An arginine on a loop of the target, met by both antibody chains at once, was the most distinctive residue of this site. The target was the pentapeptide repeat domain of Escherichia coli QnrB4, and the binder was an antibody Fv. All structures and binding effects described here were computed by a model, not measured.

Target sequence: TFFNCDFSGADLSGTEFIGCQFYDRESQKGCNFSRANLKDAIFKSCDLSMADFRNINALGIEIRHCRAQGSDFRGASFMN

Starting design: VH: QITLKESGPTLVKPTQTLTLTCTFSGFSLNVIGVAVSWIRQPPGKALEWLASIDGQNFKDYNPSLKSRLTVTKDTSKNQVVLTMTNMDPVDTATYYCARDLDTRFDYWGQGTLVTVSS VL: DIQMTQSPSSLSTSVGDRVTITCRASQDIINWLAWYQQKPGKAPKLLIYDADILQSGVASRFSGSGSGTDFTFTISSLQPEDVATYFCQQGLSEVTTFGQGTKLEIK

The predicted pose of the binder on its target:
């Protein structure tokens, strides 16, 4: 469980997050991943609700079977 | 405004392959957290999830049926296609496609009854 | 697979009564639990998601509670139009599973 975590600017390239809870329902806050390097990172069965993914390196990212309501991917680089 | 509709044969003989198409509108698969799933319901029985496919082309299958199932998509046509091989009378069911939003099914097609009989 | 067991399998009660249906998961699913209503001949309708959040457009007499493995669905005051079968569904596993359903009838 990762309530209110700040991963902004972190190098998380190639990291696998399986079954992780990144959303705190009490505070209604997700974790901050803004500007993180998430190249080739994997999120599977994670709660990414309300997470800040602005301006991430999303090249090769896998996000499957996740909650993502309210998450913000503006400026994320998914290509190519 | 969001709709899904199943199409395909309603009568299939045992051993034949069933192909069903889900045509949807009002949403895009190219949104994180969105997928399309196939779910069936034999008459008077529980719902059974079959398969899902998302915009990144990740697919999941019910393990008990995985050898018989294939799910594909045609994003340009807003369609998802389910193929199920070696049909048997026990596979008689109403087949639904549904939007999977954040691991829940918030919009469903009307369903199509597929009868497997000689 | 995560198995979902509903109780009771059927229920007959009166208009205005409080209805309670339970769902038990074979392993911890946190709050990744949804409830559906299905009327004869119709597709299921999502009522509750994330264990206790009411889907938009759903009447406030419906509610859900629970976390982990034990979940409860409640109709605070049964209405004639609530005659249906109710299903729970876990969404935590990539292999999504449903409860076997509870058939609700009016006496």
């Amino acid at each position: 469980t990762f309530f209110n975590c700040d991963f902004s600017g972190a190098d998380l390239s190639g990291t696998e997050f399986i079954g992780c809870q990144f959303y705190d329902r009490e505070s209604q806050k997700g974790c901050n991943f803004s500007r993180a390097n998430l190249k080739d990172a994997i999120f599977k069965s994670c709660d990414l609700s309300m997470a800040d993914f602005r301006n991430i390196n999303a090249l090769g990212i896998e996000i499957r079977h996740c909650r993502a309501q309210g998450s913000d991917f503006r400026g994320a680089s998914f290509m190519n | 405004q969001i709709t899904l509709k199943e199409s395909g044969p309603t009568l299939v003989k045992p051993t034949q392959t069933l192909t069903l198409t889900c045509t949807f509108s009002g949403f895009s698969l190219n949104v994180i957290g969105v997928a399309v799933s196939w779910i069936r319901q034999p008459p008077g029985k529980a719902l059974e999830w079959l398969a899902s496919i998302d915009g990144q082309n990740f697919k999941d299958y019910n393990p008990s049926l995985k050898s018989r199932l294939t799910v594909t998509k045609d994003t340009s046509k807003n369609q998802v296609v389910l193929t199920m091989t070696n049909m048997d009378p026990v596979d008689t069911a109403t087949y639904y496609c549904a939007r999977d939003l954040d691991t829940r099914f918030d919009y469903w097609g009307q369903g199509t009854l597929v009868t497997v009989s000689s | 697979d995560i198995q979902m067991t509903q109780s009771p399998s059927s229920l007959s009660t009166s208009v205005g009564d409080r209805v309670t249906i339970t769902c038990r998961a074979s392993q911890d699913i946190i709050n990744w639990l949804a409830w559906y209503q299905q009327k004869p001949g119709k597709a299921p309708k999502l009522l509750i998601y994330d264990a206790d959040i009411l889907q938009s457009g759903v009447a406030s007499r419906f509610s859900g509670s629970g976390s982990g493995t034990d979940f409860t669905f409640t109709i605070s005051s049964l209405q004639p139009e609530d005659v249906a079968t109710y299903f729970c569904q876990q969404g935590l596993s990539e292999v999504t599973t449903f409860g076997q359903g509870t058939k609700l009838e009016i006496k």

The prefixes H: and L: mark the heavy and light chains, each numbered sequentially. Unprefixed residues, such as that arginine, Arg67, belong to the target.

## Trial 1: H:Arg104Ser and L:Glu94Trp

H:Arg104 only grazed Gln69, while L:Glu94 formed a salt bridge with Arg64 and lay against His65. The variant ranked far worse than the start and could not be placed reliably on the target. Losing the salt bridge may have contributed.

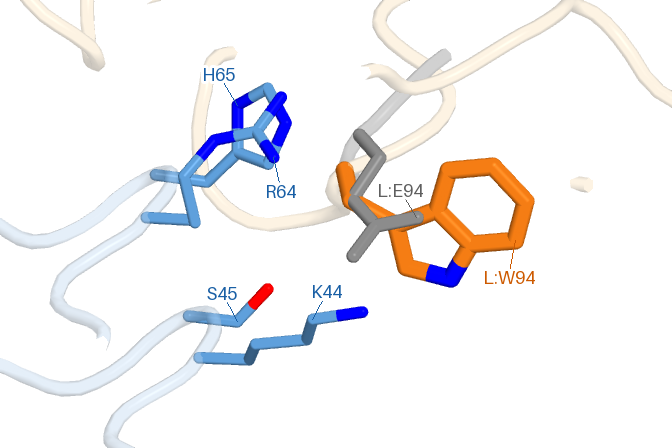
L:Glu94Trp near Arg64 and His65, with the old side chain gray, the new one orange and target residues blue. In every panel, a dashed line is a polar contact in that particular model; the text follows the consensus of the predictions, so the two can differ.

## Trial 2: L:Asp50Trp and L:Glu94Gly

These two acids had paired with Arg67 and Arg64, respectively. Predicted affinity was far lower without them. No dependable binding geometry emerged, plausibly because two target arginines lost their countercharges together.

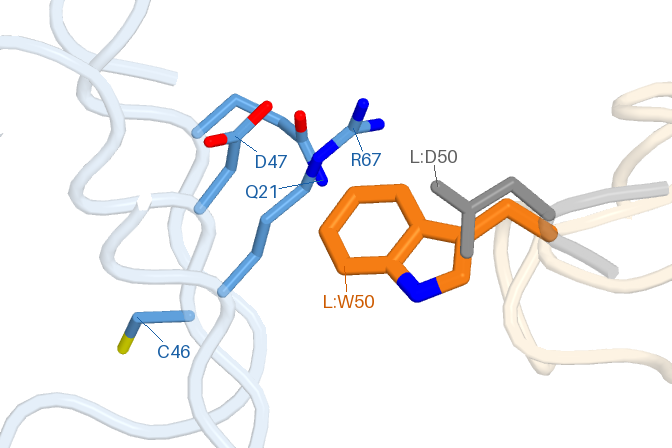
L:Asp50Trp near Asp47 and Arg67, with the old binder overlaid on the new pose.

## Trial 3: L:Ile53Lys and L:Thr96Tyr

L:Ile53 had no steady partner, and L:Thr96 brushed His65. This pair outperformed the start in silico and became the working design. The tyrosine packed against His65 and hydrogen-bonded to it, as the L:Glu94 backbone also gained a bond there. These contacts probably outweighed placing a positive lysine near Arg25.

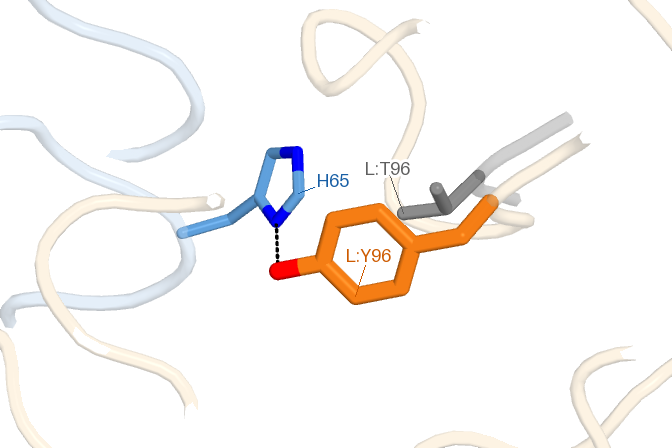
L:Thr96Tyr beside His65.

## Trial 4: H:Gln56Tyr

This CDR-H2 glutamine hydrogen-bonded to the backbone of Ile61 and Ile63. Its replacement was predicted to destabilize the complex and was dropped. Tyrosine rested on Met79 instead, and the added packing apparently did not repay the lost bonds.

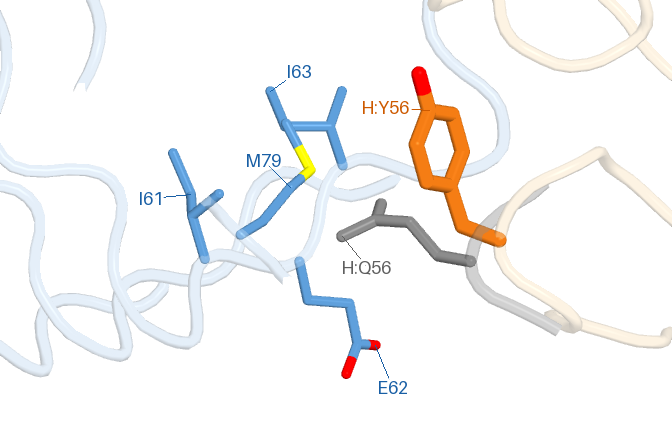
H:Gln56Tyr with Ile61, Ile63 and Met79.

## Trial 5: L:Tyr49His and L:Asp52Tyr

The framework residue L:Tyr49 skimmed Gln69, and L:Asp52 made a salt bridge with Arg25. The ranking hardly moved, so the working design stayed. The histidine found no steady contact, but the new tyrosine packed and hydrogen-bonded with Arg25, perhaps compensating for the charge pair.

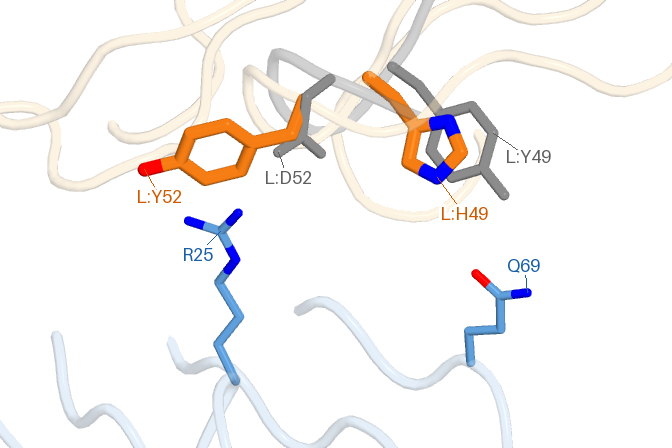
L:Asp52Tyr and L:Tyr49His with Arg25 and Gln69.

## Trial 6: H:Gln56Ile and L:Lys53Glu

The glutamine held the target backbone, while the lysine sat near the like-charged Arg25. The variant underperformed in silico and was set aside. Glutamate gained a salt bridge with Arg25, but isoleucine merely leaned on Asn80, and L:Tyr96 lost its hydrogen bond. As in trial 4, removing the glutamine's backbone bonds was a likely cost.

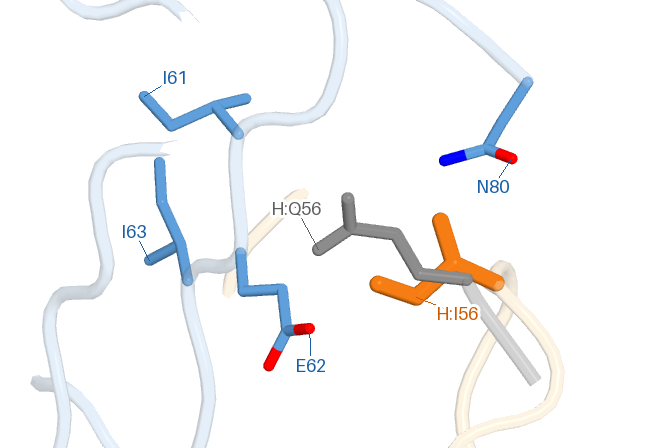
H:Gln56Ile with Ile61, Ile63 and Asn80.

## Trial 7: L:Ile30Phe and L:Asn31Asp

In CDR-L1, L:Ile30 lay against Gln21, and L:Asn31 hydrogen-bonded to Arg67 through both side chain and backbone. Predicted affinity was essentially unchanged, and neither edit was kept. Aspartate formed salt bridges with Arg25 and Arg67, whereas phenylalanine scarcely reached Gln21 and L:Trp32 lost its packing against Ser45. Gains and losses may have cancelled.

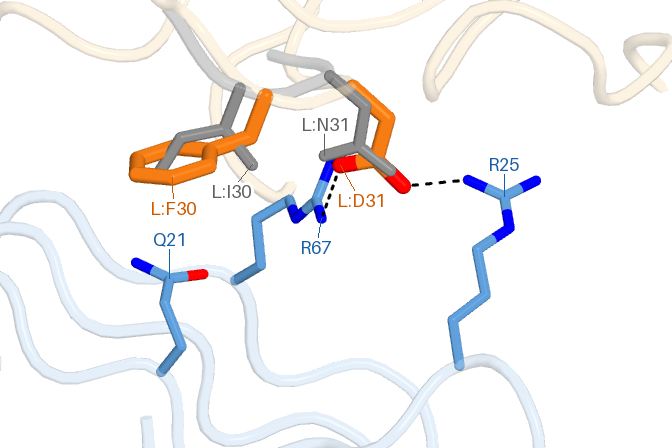
L:Asn31Asp and L:Ile30Phe with Gln21, Arg25 and Arg67.

## Trial 8: H:Asp54Trp and H:Asp102Met

H:Asp54 made only glancing contact with Ile63. H:Asp102, in CDR-H3, packed against Arg67 and hydrogen-bonded to the backbone of Ala68 and Gln69. The result ranked far worse, with no trustworthy pose. Methionine's side chain cannot reproduce those bonds, although the bulky tryptophan could also have been responsible.

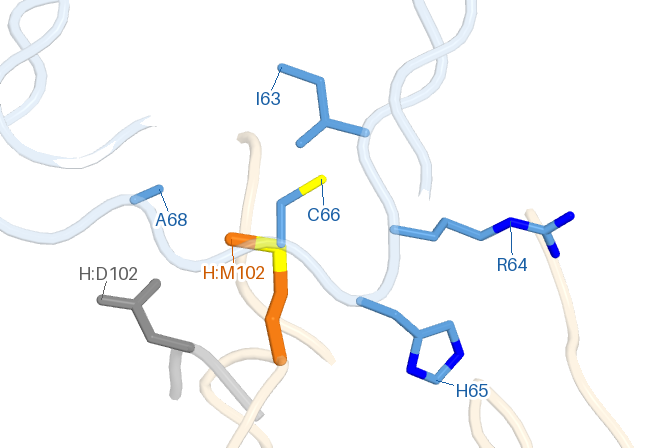
H:Asp102Met near His65 and Ala68, with the old binder overlaid on the new pose.

## Trial 9: H:Asp60Tyr and L:Ile30Tyr

H:Asp60 lacked a consistent contact, and L:Ile30 touched Gln21. Ranking slightly better, this variant became the working design. H:Tyr60 reached Arg64, L:Tyr30 stayed against Gln21, and L:Trp32 gained a hydrogen bond to Gln21, while L:Tyr96 lost its bond to His65. Aromatic rings pack well against arginine, which may explain the small gain, though neither edit was isolated.

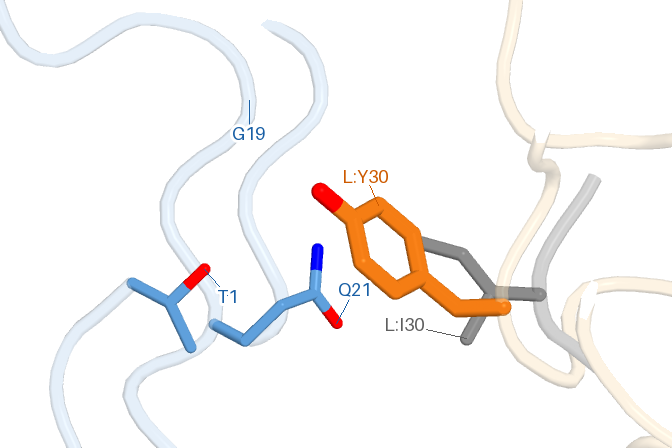
L:Ile30Tyr near Gly19 and Gln21.

## Trial 10: L:Gly91Lys

The backbone of this CDR-L3 glycine hydrogen-bonded to His65. Lysine was predicted to destabilize the complex greatly and was rejected. It made no steady target contact, and H:Asp102 lost its hold on Gln69. The loop probably needed glycine's small size or flexibility to present its backbone.

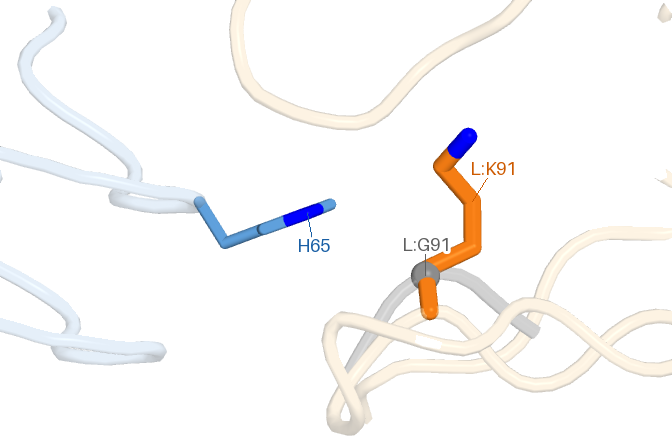
L:Gly91Lys beside His65.

## Trial 11: L:Asn31Asp and L:Tyr96Thr

L:Asn31 now touched Arg25 besides bonding to Arg67, and L:Tyr96 rested on His65. Predicted affinity was slightly higher, and both edits entered the working design. Aspartate paired with both arginines despite the nearby negative Asp47. The restored threonine had no steady contact, and L:Leu92 lost its backbone bond to His65. The salt bridges plausibly drove the gain, although the same aspartate had brought no net benefit in trial 7, alongside different residues.

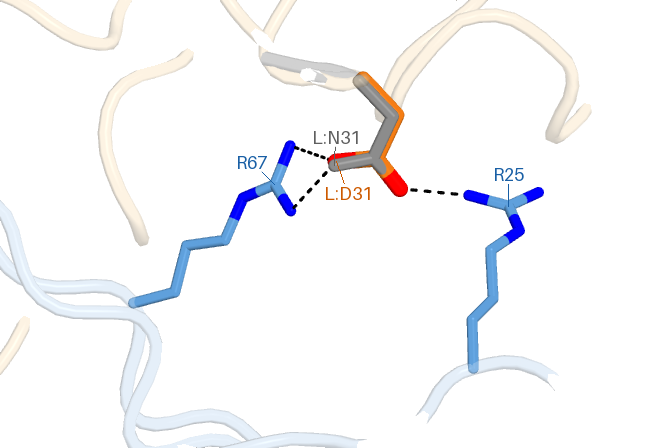
L:Asn31Asp with Arg25 and Arg67.

## Trial 12: L:Lys53Ile

The lysine still sat close to Arg25. Restoring isoleucine ranked about the same, so lysine remained. Isoleucine only brushed Arg25, removing the like-charge pairing to no evident benefit. This suggested that the tyrosine had mattered more in trial 3, though the surrounding design had since changed.

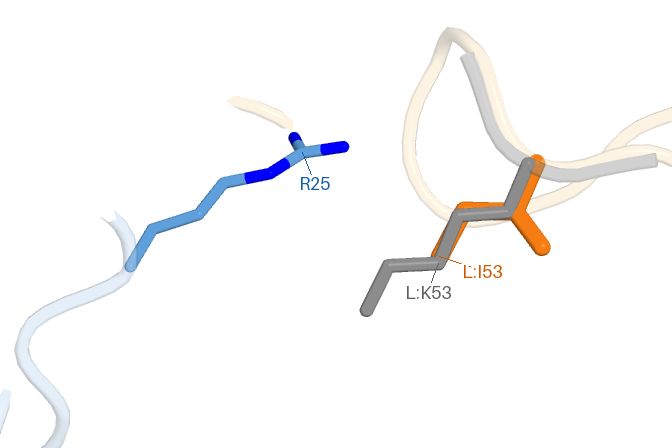
L:Lys53Ile beside Arg25.

## Trial 13: H:Gln56Arg and L:Trp32Val

H:Gln56 bonded to the target backbone, while L:Trp32 spread across Ser45, Cys46, Asp47 and Arg67 and hydrogen-bonded to Gln21. The pair underperformed severely in silico, leaving the binder's placement uncertain. Valine is too small to cover that surface, but other variants lacking H:Gln56 had also suffered, so both edits may have hurt.

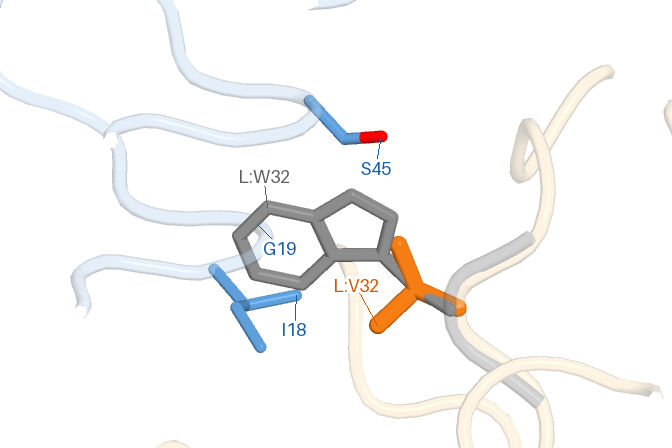
L:Trp32Val near Gly19 and Ser45, with the old binder overlaid on the new pose.

## Trial 14: L:Tyr30Phe

The tyrosine lay against Gln21. Removing its hydroxyl left predicted affinity about level, and the working design kept tyrosine. Phenylalanine preserved the packing, so the hydroxyl seemed dispensable, even though L:Trp32 lost its bond to Gln21.

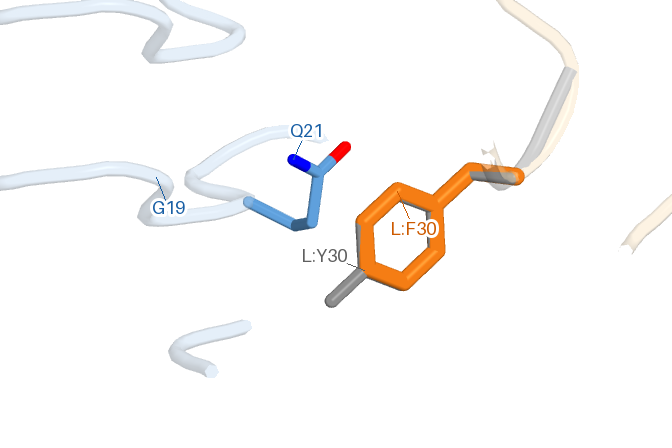
L:Tyr30Phe near Gly19 and Gln21.

## Trial 15: H:Phe105Leu

This CDR-H3 phenylalanine had no steady contact with the target. The edit was predicted to stabilize the complex and was carried forward. Leucine made no steady contact either, so contacts did not explain the gain; an effect on loop shape was one possibility.

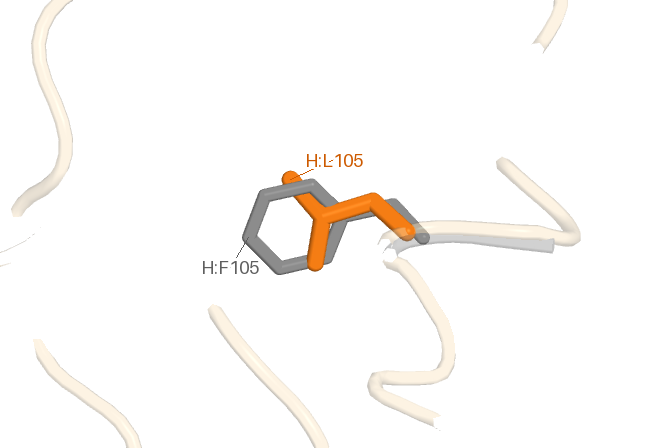
H:Phe105Leu, with no target residue close enough to draw.

## The best design and what the target favors

The design from trial 15 was the best overall, ranking far better than the start with a confidently predicted interface. It carried H:Asp60Tyr, H:Phe105Leu, L:Ile30Tyr, L:Asn31Asp and L:Ile53Lys.

Final design: VH: QITLKESGPTLVKPTQTLTLTCTFSGFSLNVIGVAVSWIRQPPGKALEWLASIDGQNFKYYNPSLKSRLTVTKDTSKNQVVLTMTNMDPVDTATYYCARDLDTRLDYWGQGTLVTVSS VL: DIQMTQSPSSLSTSVGDRVTITCRASQDIYDWLAWYQQKPGKAPKLLIYDADKLQSGVASRFSGSGSGTDFTFTISSLQPEDVATYFCQQGLSEVTTFGQGTKLEIK

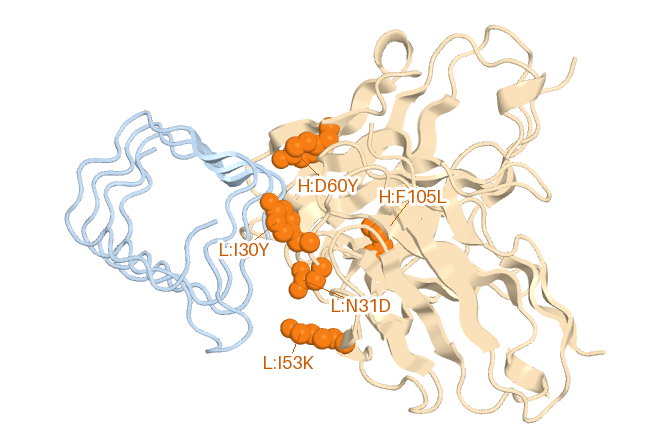
The final complex, with the target pale blue, the binder pale orange and side chains that differ from the start as orange spheres.

The predictions favored acids facing Arg25 and Arg67, supplied by L:Asp31, L:Asp50 and L:Asp52, though tyrosine appeared acceptable at the last. They also favored polar side chains able to bond to the target backbone, at H:Gln56 and H:Asp102, a broad aromatic ring at L:Trp32, and L:Gly91 and L:Glu94 beside His65. Of these, only H:Gln56 and L:Gly91 were tested alone.

Around that core, the predictions preferred leucine to phenylalanine at H:105 and possibly a ring at H:60 against Arg64, while L:30 and L:53 were tolerant. They argued against putting a long side chain at L:91, exchanging backbone hydrogen bonds for hydrophobic packing, shrinking L:Trp32, or stripping the acids from L:50 and L:94.